Mutating a minibinder against lumazine synthase

The starting design is a 63-residue minibinder with two helices and a pair of strands between them, and it has no clearly defined seat on its target. That target is bacterial 6,7-dimethyl-8-ribityllumazine synthase, an enzyme of riboflavin biosynthesis. All the structures and binding effects described here are computed predictions, and none was measured at the bench.

Target sequence: MSLLPTRISILAAEFNKSIIDTMISEAQKTAREAGITDIRVIKVAGCYEIPLIAELELSQSDTGIVVALGYIERGETLHGEVMGNVVHQALVQLQLKHRKPVGIGIIGPGATEEQAQARKVDYAQAAVRASLKNWSLLQGSQKKS

Starting binder: SLEEFLEMFENFLEEYERRLAAVDGEDASDDFNGKEYSREDYQYAVSKIKSIIELIREAIAAQ

Computed backbone of the complex, before any changes:
Amino acid sequence: MSLLPTRISILAAEFNKSIIDTMISEAQKTAREAGITDIRVIKVAGCYEIPLIAELELSQSDTGIVVALGYIERGETLHGEVMGNVVHQALVQLQLKHRKPVGIGIIGPGATEEQAQARKVDYAQAAVRASLKNWSLLQGSQKKS
Amino acid sequence: SLEEFLEMFENFLEEYERRLAAVDGEDASDDFNGKEYSREDYQYAVSKIKSIIELIREAIAAQ
């Protein structure tokens, strides 16, 4: 009977070190407060790199939850918007494919740095908390399937 | 499996190549998310998706 996942793997895109380091710290704190002792942090170059590493982590039996952290800033083009679309779709599909929660704490696309500074703590905490709630829901569902 | 993950990204590639072709057909207003994406936005996405597909294929070959 597993009320909590064995491991949470936090995948963090390394754009804007100040914001991302805060998000990592808050996600670790939130997971630890929920009773998780096996917490991995994996830093990747950017948000496009999150889905492959998430797939590899979710394929490990001990990994119960992936939490994706990132910041897609507002730029002069819509490159960030397209990246956000691809990455979010991939992460949702991975959650369905593996039947394991993927908590999404990606700020933006289209967010200014001021907006990201204001949101960084809440997004990280919410991603962890939502994934833990989904874990609990999925435990009941997986027994039936 | 990595093979199922590859298929997911191959589907993304197919979709974004279709969108790129639609923009090249002189319909500059591709508003499927309430946004008007340029040819360059779609070219960038296609390039990144192809790079990810290559990484997935390398991971499969290393199994």

Each mutant is made from the best design so far, called the template, and compared with it. Mutations are always in the binder.

The first mutant, E40I/I49G, has weaker predicted binding than the starting design. Both mutations lie in the second helix, where one replaces an acid with a branched hydrocarbon and the other removes a side chain entirely. Glycine tends to loosen helices, which may matter here, but neither design docks reliably enough for contacts to be compared.

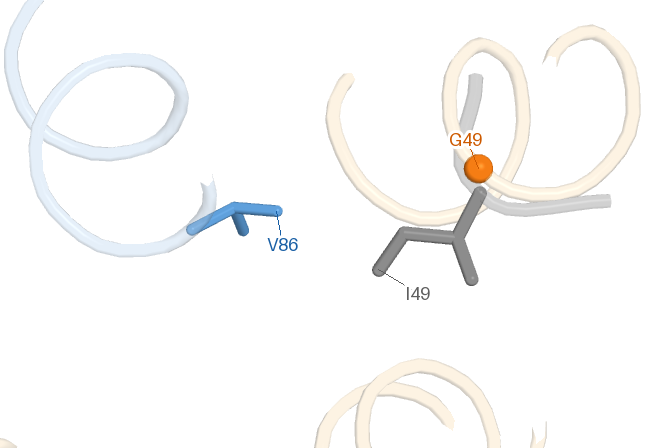
I49G with target residue V86, showing the old side chain in gray, the new one in orange and the target residue in blue. Dashes in these pictures mark polar contacts in a single prediction; the text follows the consensus of the predictions, so the two can differ.

With S1W/E40T/D41F, predicted affinity falls. This mutant puts a bulky tryptophan at the start of the chain and takes two neighboring negative charges off the second helix. Its placement on the target remains uncertain, so the loss cannot be traced to a particular interaction.

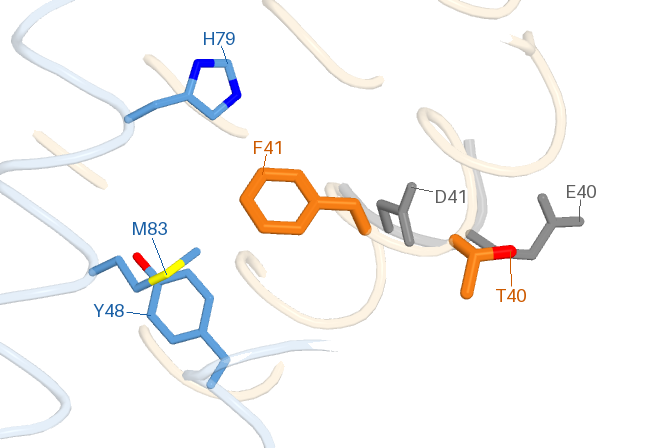
D41F and E40T with target residues Y48, H79 and M83, the old binder superimposed on the new pose.

F9L is predicted to weaken binding. Leucine keeps this position in the first helix hydrophobic but gives up the broad face of an aromatic ring. That hints that size or shape matters here, although there is no dependable interface in which to check the idea.

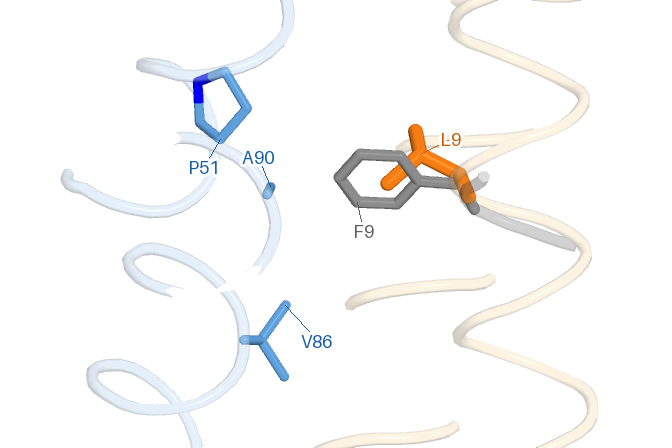
F9L with target residues P51, V86 and A90.

Y16Q/D41K/I49F is expected to reduce affinity. It trades a ring for a polar amide in the first helix, while reversing a charge and adding bulk in the second. The binder still finds no definite site, and the three effects cannot be separated.

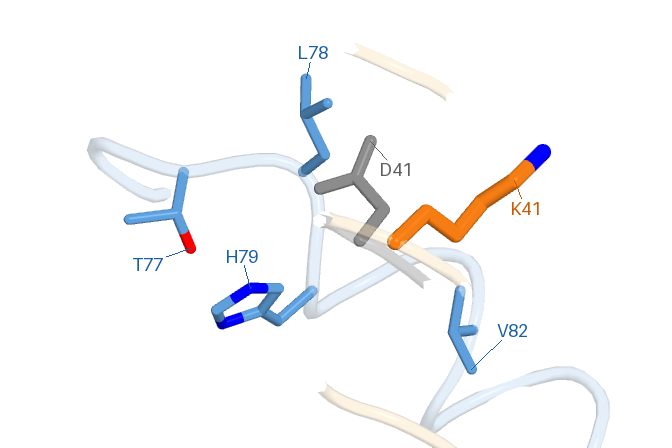
D41K with target residues T77, L78, H79 and V82.

Y16P is predicted to destabilize the complex. Proline lacks the backbone amide hydrogen that a helix uses for hydrogen bonding, so it may distort the first helix. Losing the tyrosine, as the previous mutant also does, could matter too. There are no trustworthy contacts to decide the question, and the starting design remains the template.

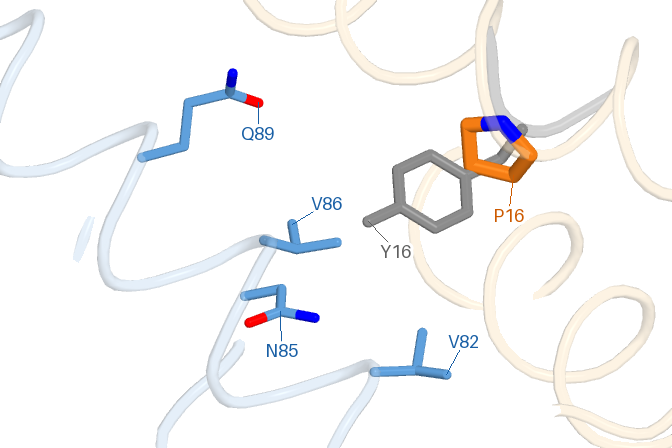
Y16P with target residues V82, N85, V86 and Q89.

With F5L/F32H/Y37F, predicted affinity rises sharply, and this mutant becomes the template. The binder now takes up a well-defined position on a mostly helical surface of the target. In its first helix, L5 nestles against target residues P51, L52, E55 and L94. On its second strand, F37 lies against the target's L78, E81 and V82, while H32, on the first strand, makes no consistent contact.

Leucine may fit its largely nonpolar patch better than a rigid ring would, and dropping the tyrosine hydroxyl at position 37 may avoid burying a polar group beside leucine and valine. Because the three mutations arrive together, none can claim the gain alone.

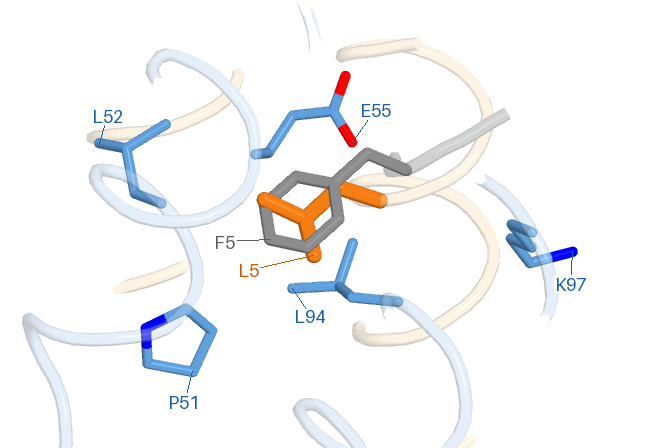
F5L with target residues P51, L52, E55, L94 and K97.

Predicted binding is far weaker for F9L/F12V/D41R. In the template, the binder's F9 rests on target residues P51, V86 and A90, and its F12 covers V86, Q89 and A90. The binder's D41 sits against the target's L78 and H79 and hydrogen bonds to the L78 backbone. The mutant loses this defined arrangement. Smaller side chains probably cover the hydrophobic surface less well, and a long, positive arginine is unlikely to reproduce the bond made by a short aspartate.

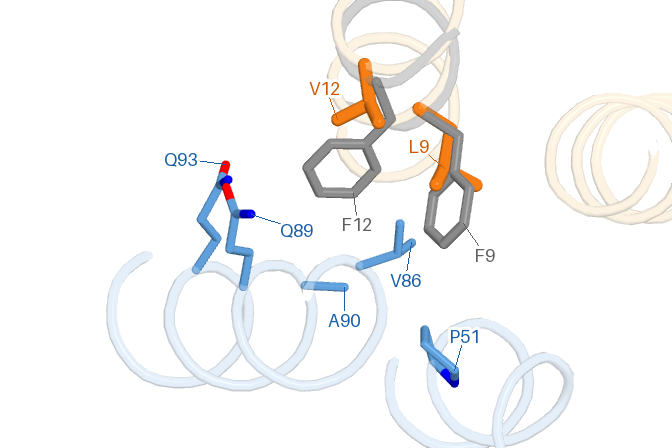
F9L and F12V with target residues P51, V86, Q89, A90 and Q93, the mutant superimposed on the earlier design's pose.

E15K leaves predicted affinity essentially unchanged. The original glutamate, in the first helix, has no lasting contact with the target, and the lysine only grazes the target's Q89. Elsewhere, contacts disappear between binder M8 and target K97 and between binder F12 and target A90. A charge reversal at this edge of the interface seems tolerable, but the template stays as it is.

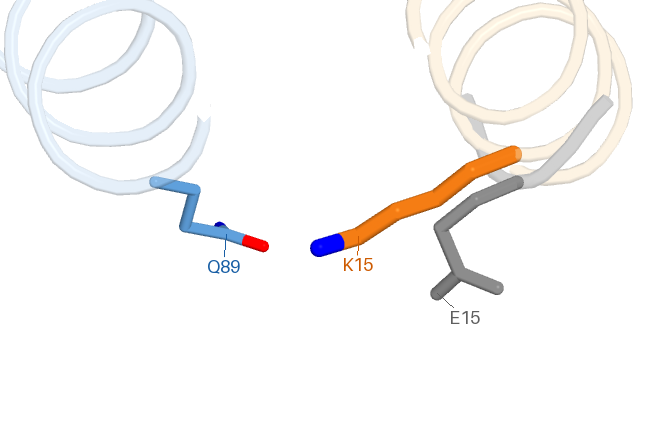
E15K with target residue Q89.

F9Y/F12L/F37L is predicted to destabilize the complex severely. It alters the binder's rings that cover the target around V86 and A90, along with the one lying on target residues L78, E81 and V82, and no reliable placement survives. Tyrosine may force a hydroxyl into nonpolar surroundings, and the leucines may leave gaps where rings used to be. Any or all of these could be responsible.

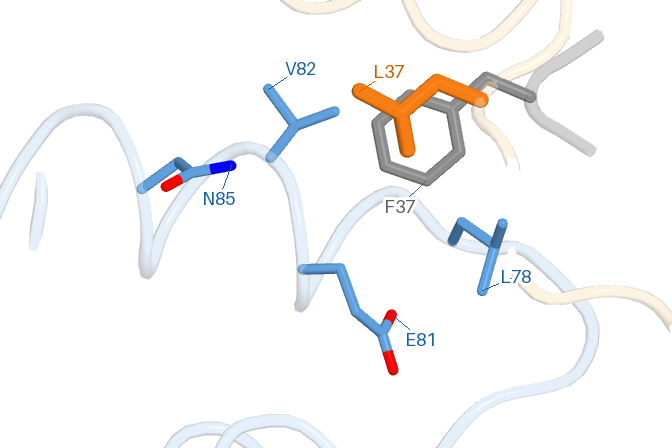
F37L with target residues L78, E81, V82 and N85.

With L5M, predicted affinity falls steeply. Methionine touches the same target residues as leucine, namely P51, L52, E55 and L94, so the contacts alone do not explain the loss. One possibility is that branched leucine fills this patch more snugly than a longer, more flexible chain. Even a conservative swap can be costly.

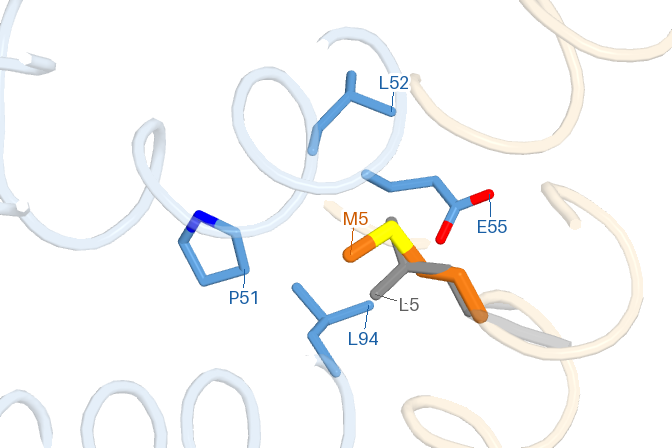
L5M with target residues P51, L52, E55 and L94.

F9A/L55F is expected to reduce affinity greatly. Alanine leaves only a methyl group where the binder's F9 meets target residues P51, V86 and A90. Meanwhile the binder's L55, in the second helix, which only brushes the target's L52, grows into a ring. The mutant no longer docks in a definite way. A hole at position 9 is a plausible cause, though crowding at position 55 cannot be excluded.

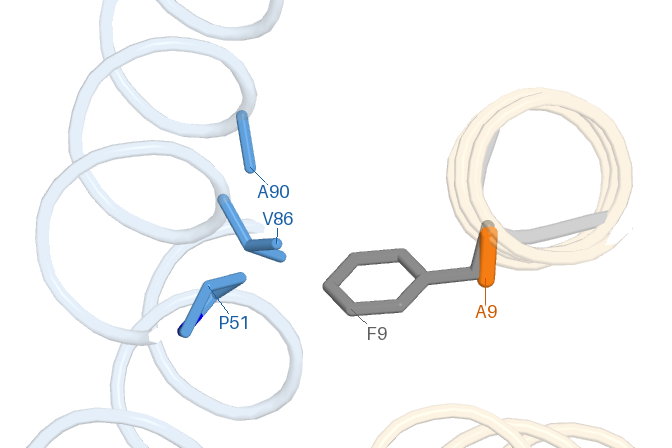
F9A with target residues P51, V86 and A90, the mutant overlaid on the earlier design's pose.

For F9V/F12L/E40Q, predicted binding is much weaker. The binder's F9 and F12, which share the target's V86 and A90, both shrink, and its E40, in glancing contact with the target's H79, loses its charge. The binder's position again becomes uncertain. Every mutant so far that replaces F9 has fared worse, which suggests that the ring matters, although it was changed on its own only in the starting design.

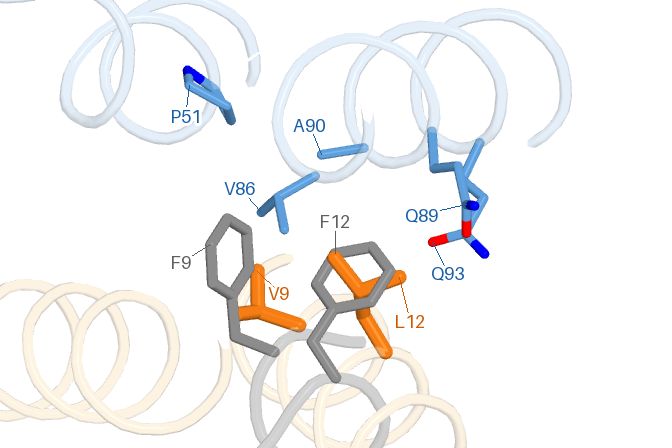
F12L and F9V with target residues P51, V86, Q89, A90 and Q93.

E15K/D31E is predicted to strengthen binding, and both mutations pass into the template. The binder's K15 again just reaches the target's Q89, while E31, on the first strand, has no more of a regular contact than the aspartate did. Elsewhere, the binder's I52 now leans on the target's E49. Since E15K alone made little difference, the gain appears to need D31E, either by itself or together with the lysine. The effect is presumably indirect, perhaps a small shift in how the binder sits.

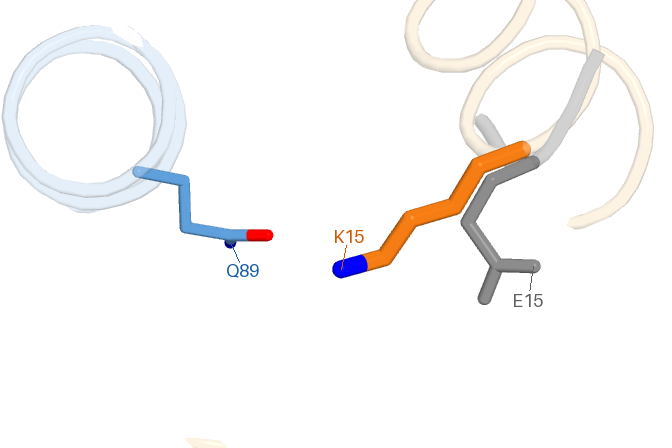
E15K beside target residue Q89.

Predicted binding holds about steady with E4D. Both glutamate and aspartate, near the start of the first helix, lie against the target's K97, and the mutant adds a contact between binder M8 and target L94. Either acid keeps a negative charge near the lysine, which may be why the shorter side chain matters so little. The template keeps E4.

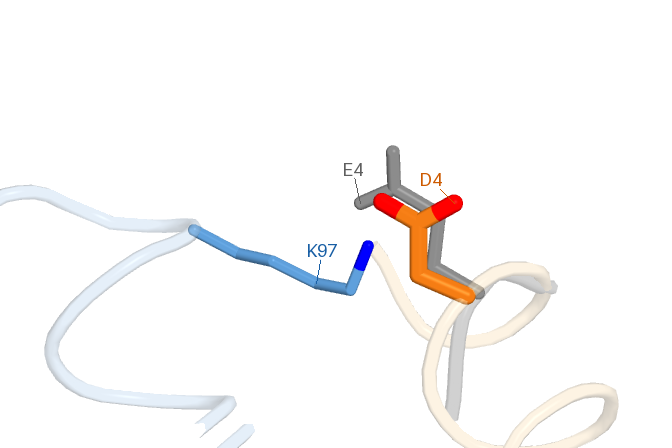
E4D with target residue K97.

S29T is expected to enhance affinity, and it joins the template. Position 29 lies in a binder loop, and neither serine nor threonine stays in touch with the target, so the contacts offer no explanation. Threonine's extra methyl group might restrict the loop in a helpful way, but that is conjecture.

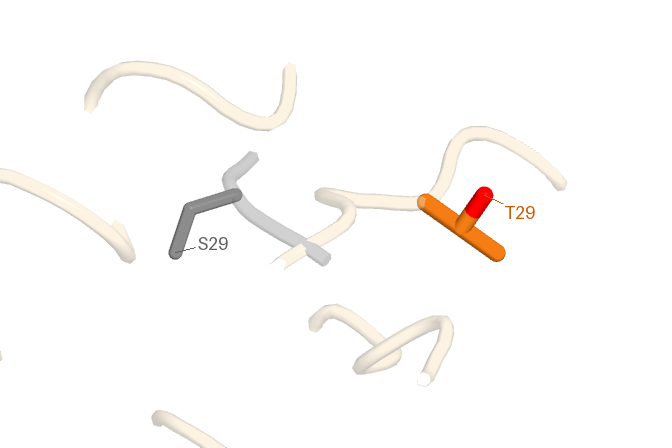
S29T, with the old binder superimposed on the new pose and no target residue near enough to draw.

L2R/M8Y is predicted to weaken binding substantially. In the template's first helix, L2 lies against target residues E55 and L56, and M8 against Q93, L94 and K97. With both replaced, the binder has no settled position. Arginine might look like a good partner for the target's E55, but it gives up a compact hydrophobic surface next to L56, and a rigid tyrosine may not fit where methionine can bend. Which mutation costs more is unknown.

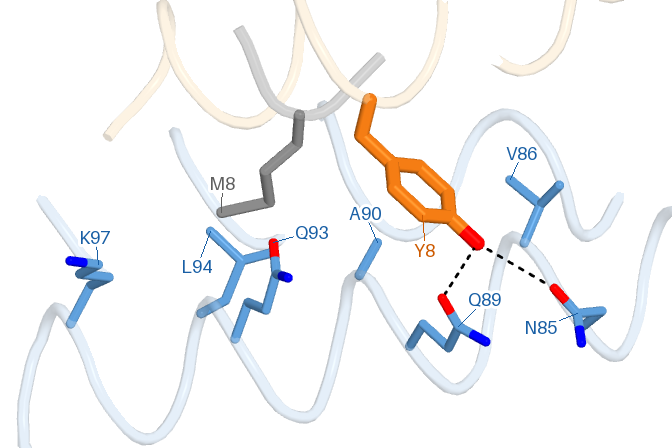
M8Y with target residues N85, V86, Q89, A90, Q93, L94 and K97.

With M8I/E36P, predicted affinity falls a long way. At binder position 8, isoleucine still meets the target's Q93 and K97 but touches A90 in place of L94. At position 36, in the second strand, proline skims the target's L78 just as glutamate did.

More changes appear around them. The binder's K35 loses its packing and salt bridge with target E81 and instead hydrogen bonds to the backbone of target E76. The binder's H32 comes against the target's L78 and E81, and its I52 parts from the target's E49. Proline may be distorting the strand, and isoleucine may suit the helix less well than methionine, but neither is tested alone.

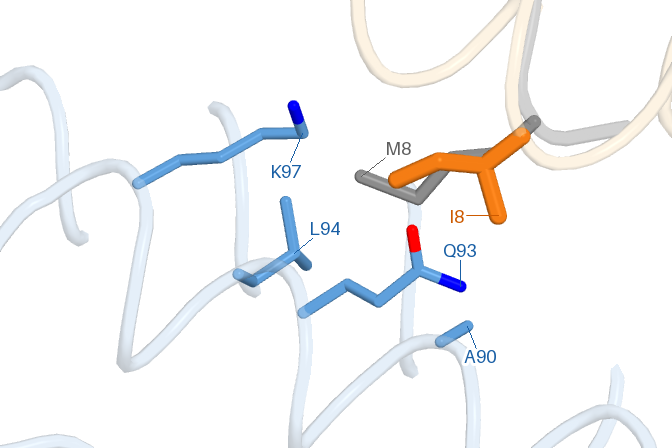
M8I with target residues A90, Q93, L94 and K97.

The best design overall is the template carrying F5L/E15K/S29T/D31E/F32H/Y37F. Its predicted binding is far stronger than that of the starting design, and its interface is modelled with confidence.

Final binder: SLEELLEMFENFLEKYERRLAAVDGEDATDEHNGKEFSREDYQYAVSKIKSIIELIREAIAAQ

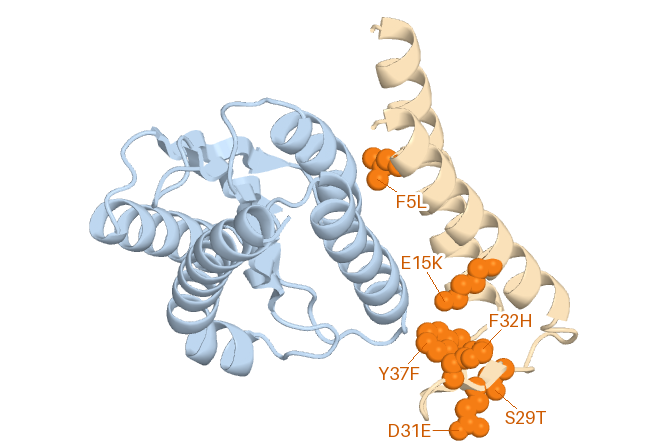
The whole final complex, with the target in pale blue, the binder in pale orange and the side chains that differ from the start as orange spheres.

Against this target, the predictions favor a helix with a closely fitted hydrophobic face. The binder's L2 and L5 cover the target around P51, L52, E55 and L56, its flexible M8 lies along Q93, L94 and K97, and its aromatic F9, F12 and Y16 gather around the target's V86. Leucine at position 5 and phenylalanine at position 9 have the most direct support, since single replacements weaken predicted binding. The case for L2, M8 and F12 rests on their contacts and on combined mutants. At the rim, either acid serves at position 4, beside the target's K97.

A second patch, from the target's L78 to V82, is best served in these models by mixed chemistry. The binder offers phenylalanine at 37 for packing, lysine at 35 for a salt bridge to target E81, and acids at 40 and 41 for hydrogen bonds to target H79 and the L78 backbone, respectively. Its Y44, A45, K48 and I52 extend the interface from there to the target's Y48 and E49, though their preferences are untested.

The predictions argue against shrinking the interface rings or assuming that one hydrophobic residue can stand in for another. Mutants that replace the binder's D41, or put proline or glycine into its helices or strands, also fare worse, mostly in company with other mutations. Once the main contacts are in place, the predictions favor preserving them and trying conservative changes away from the interface, as at binder positions 29 and 31.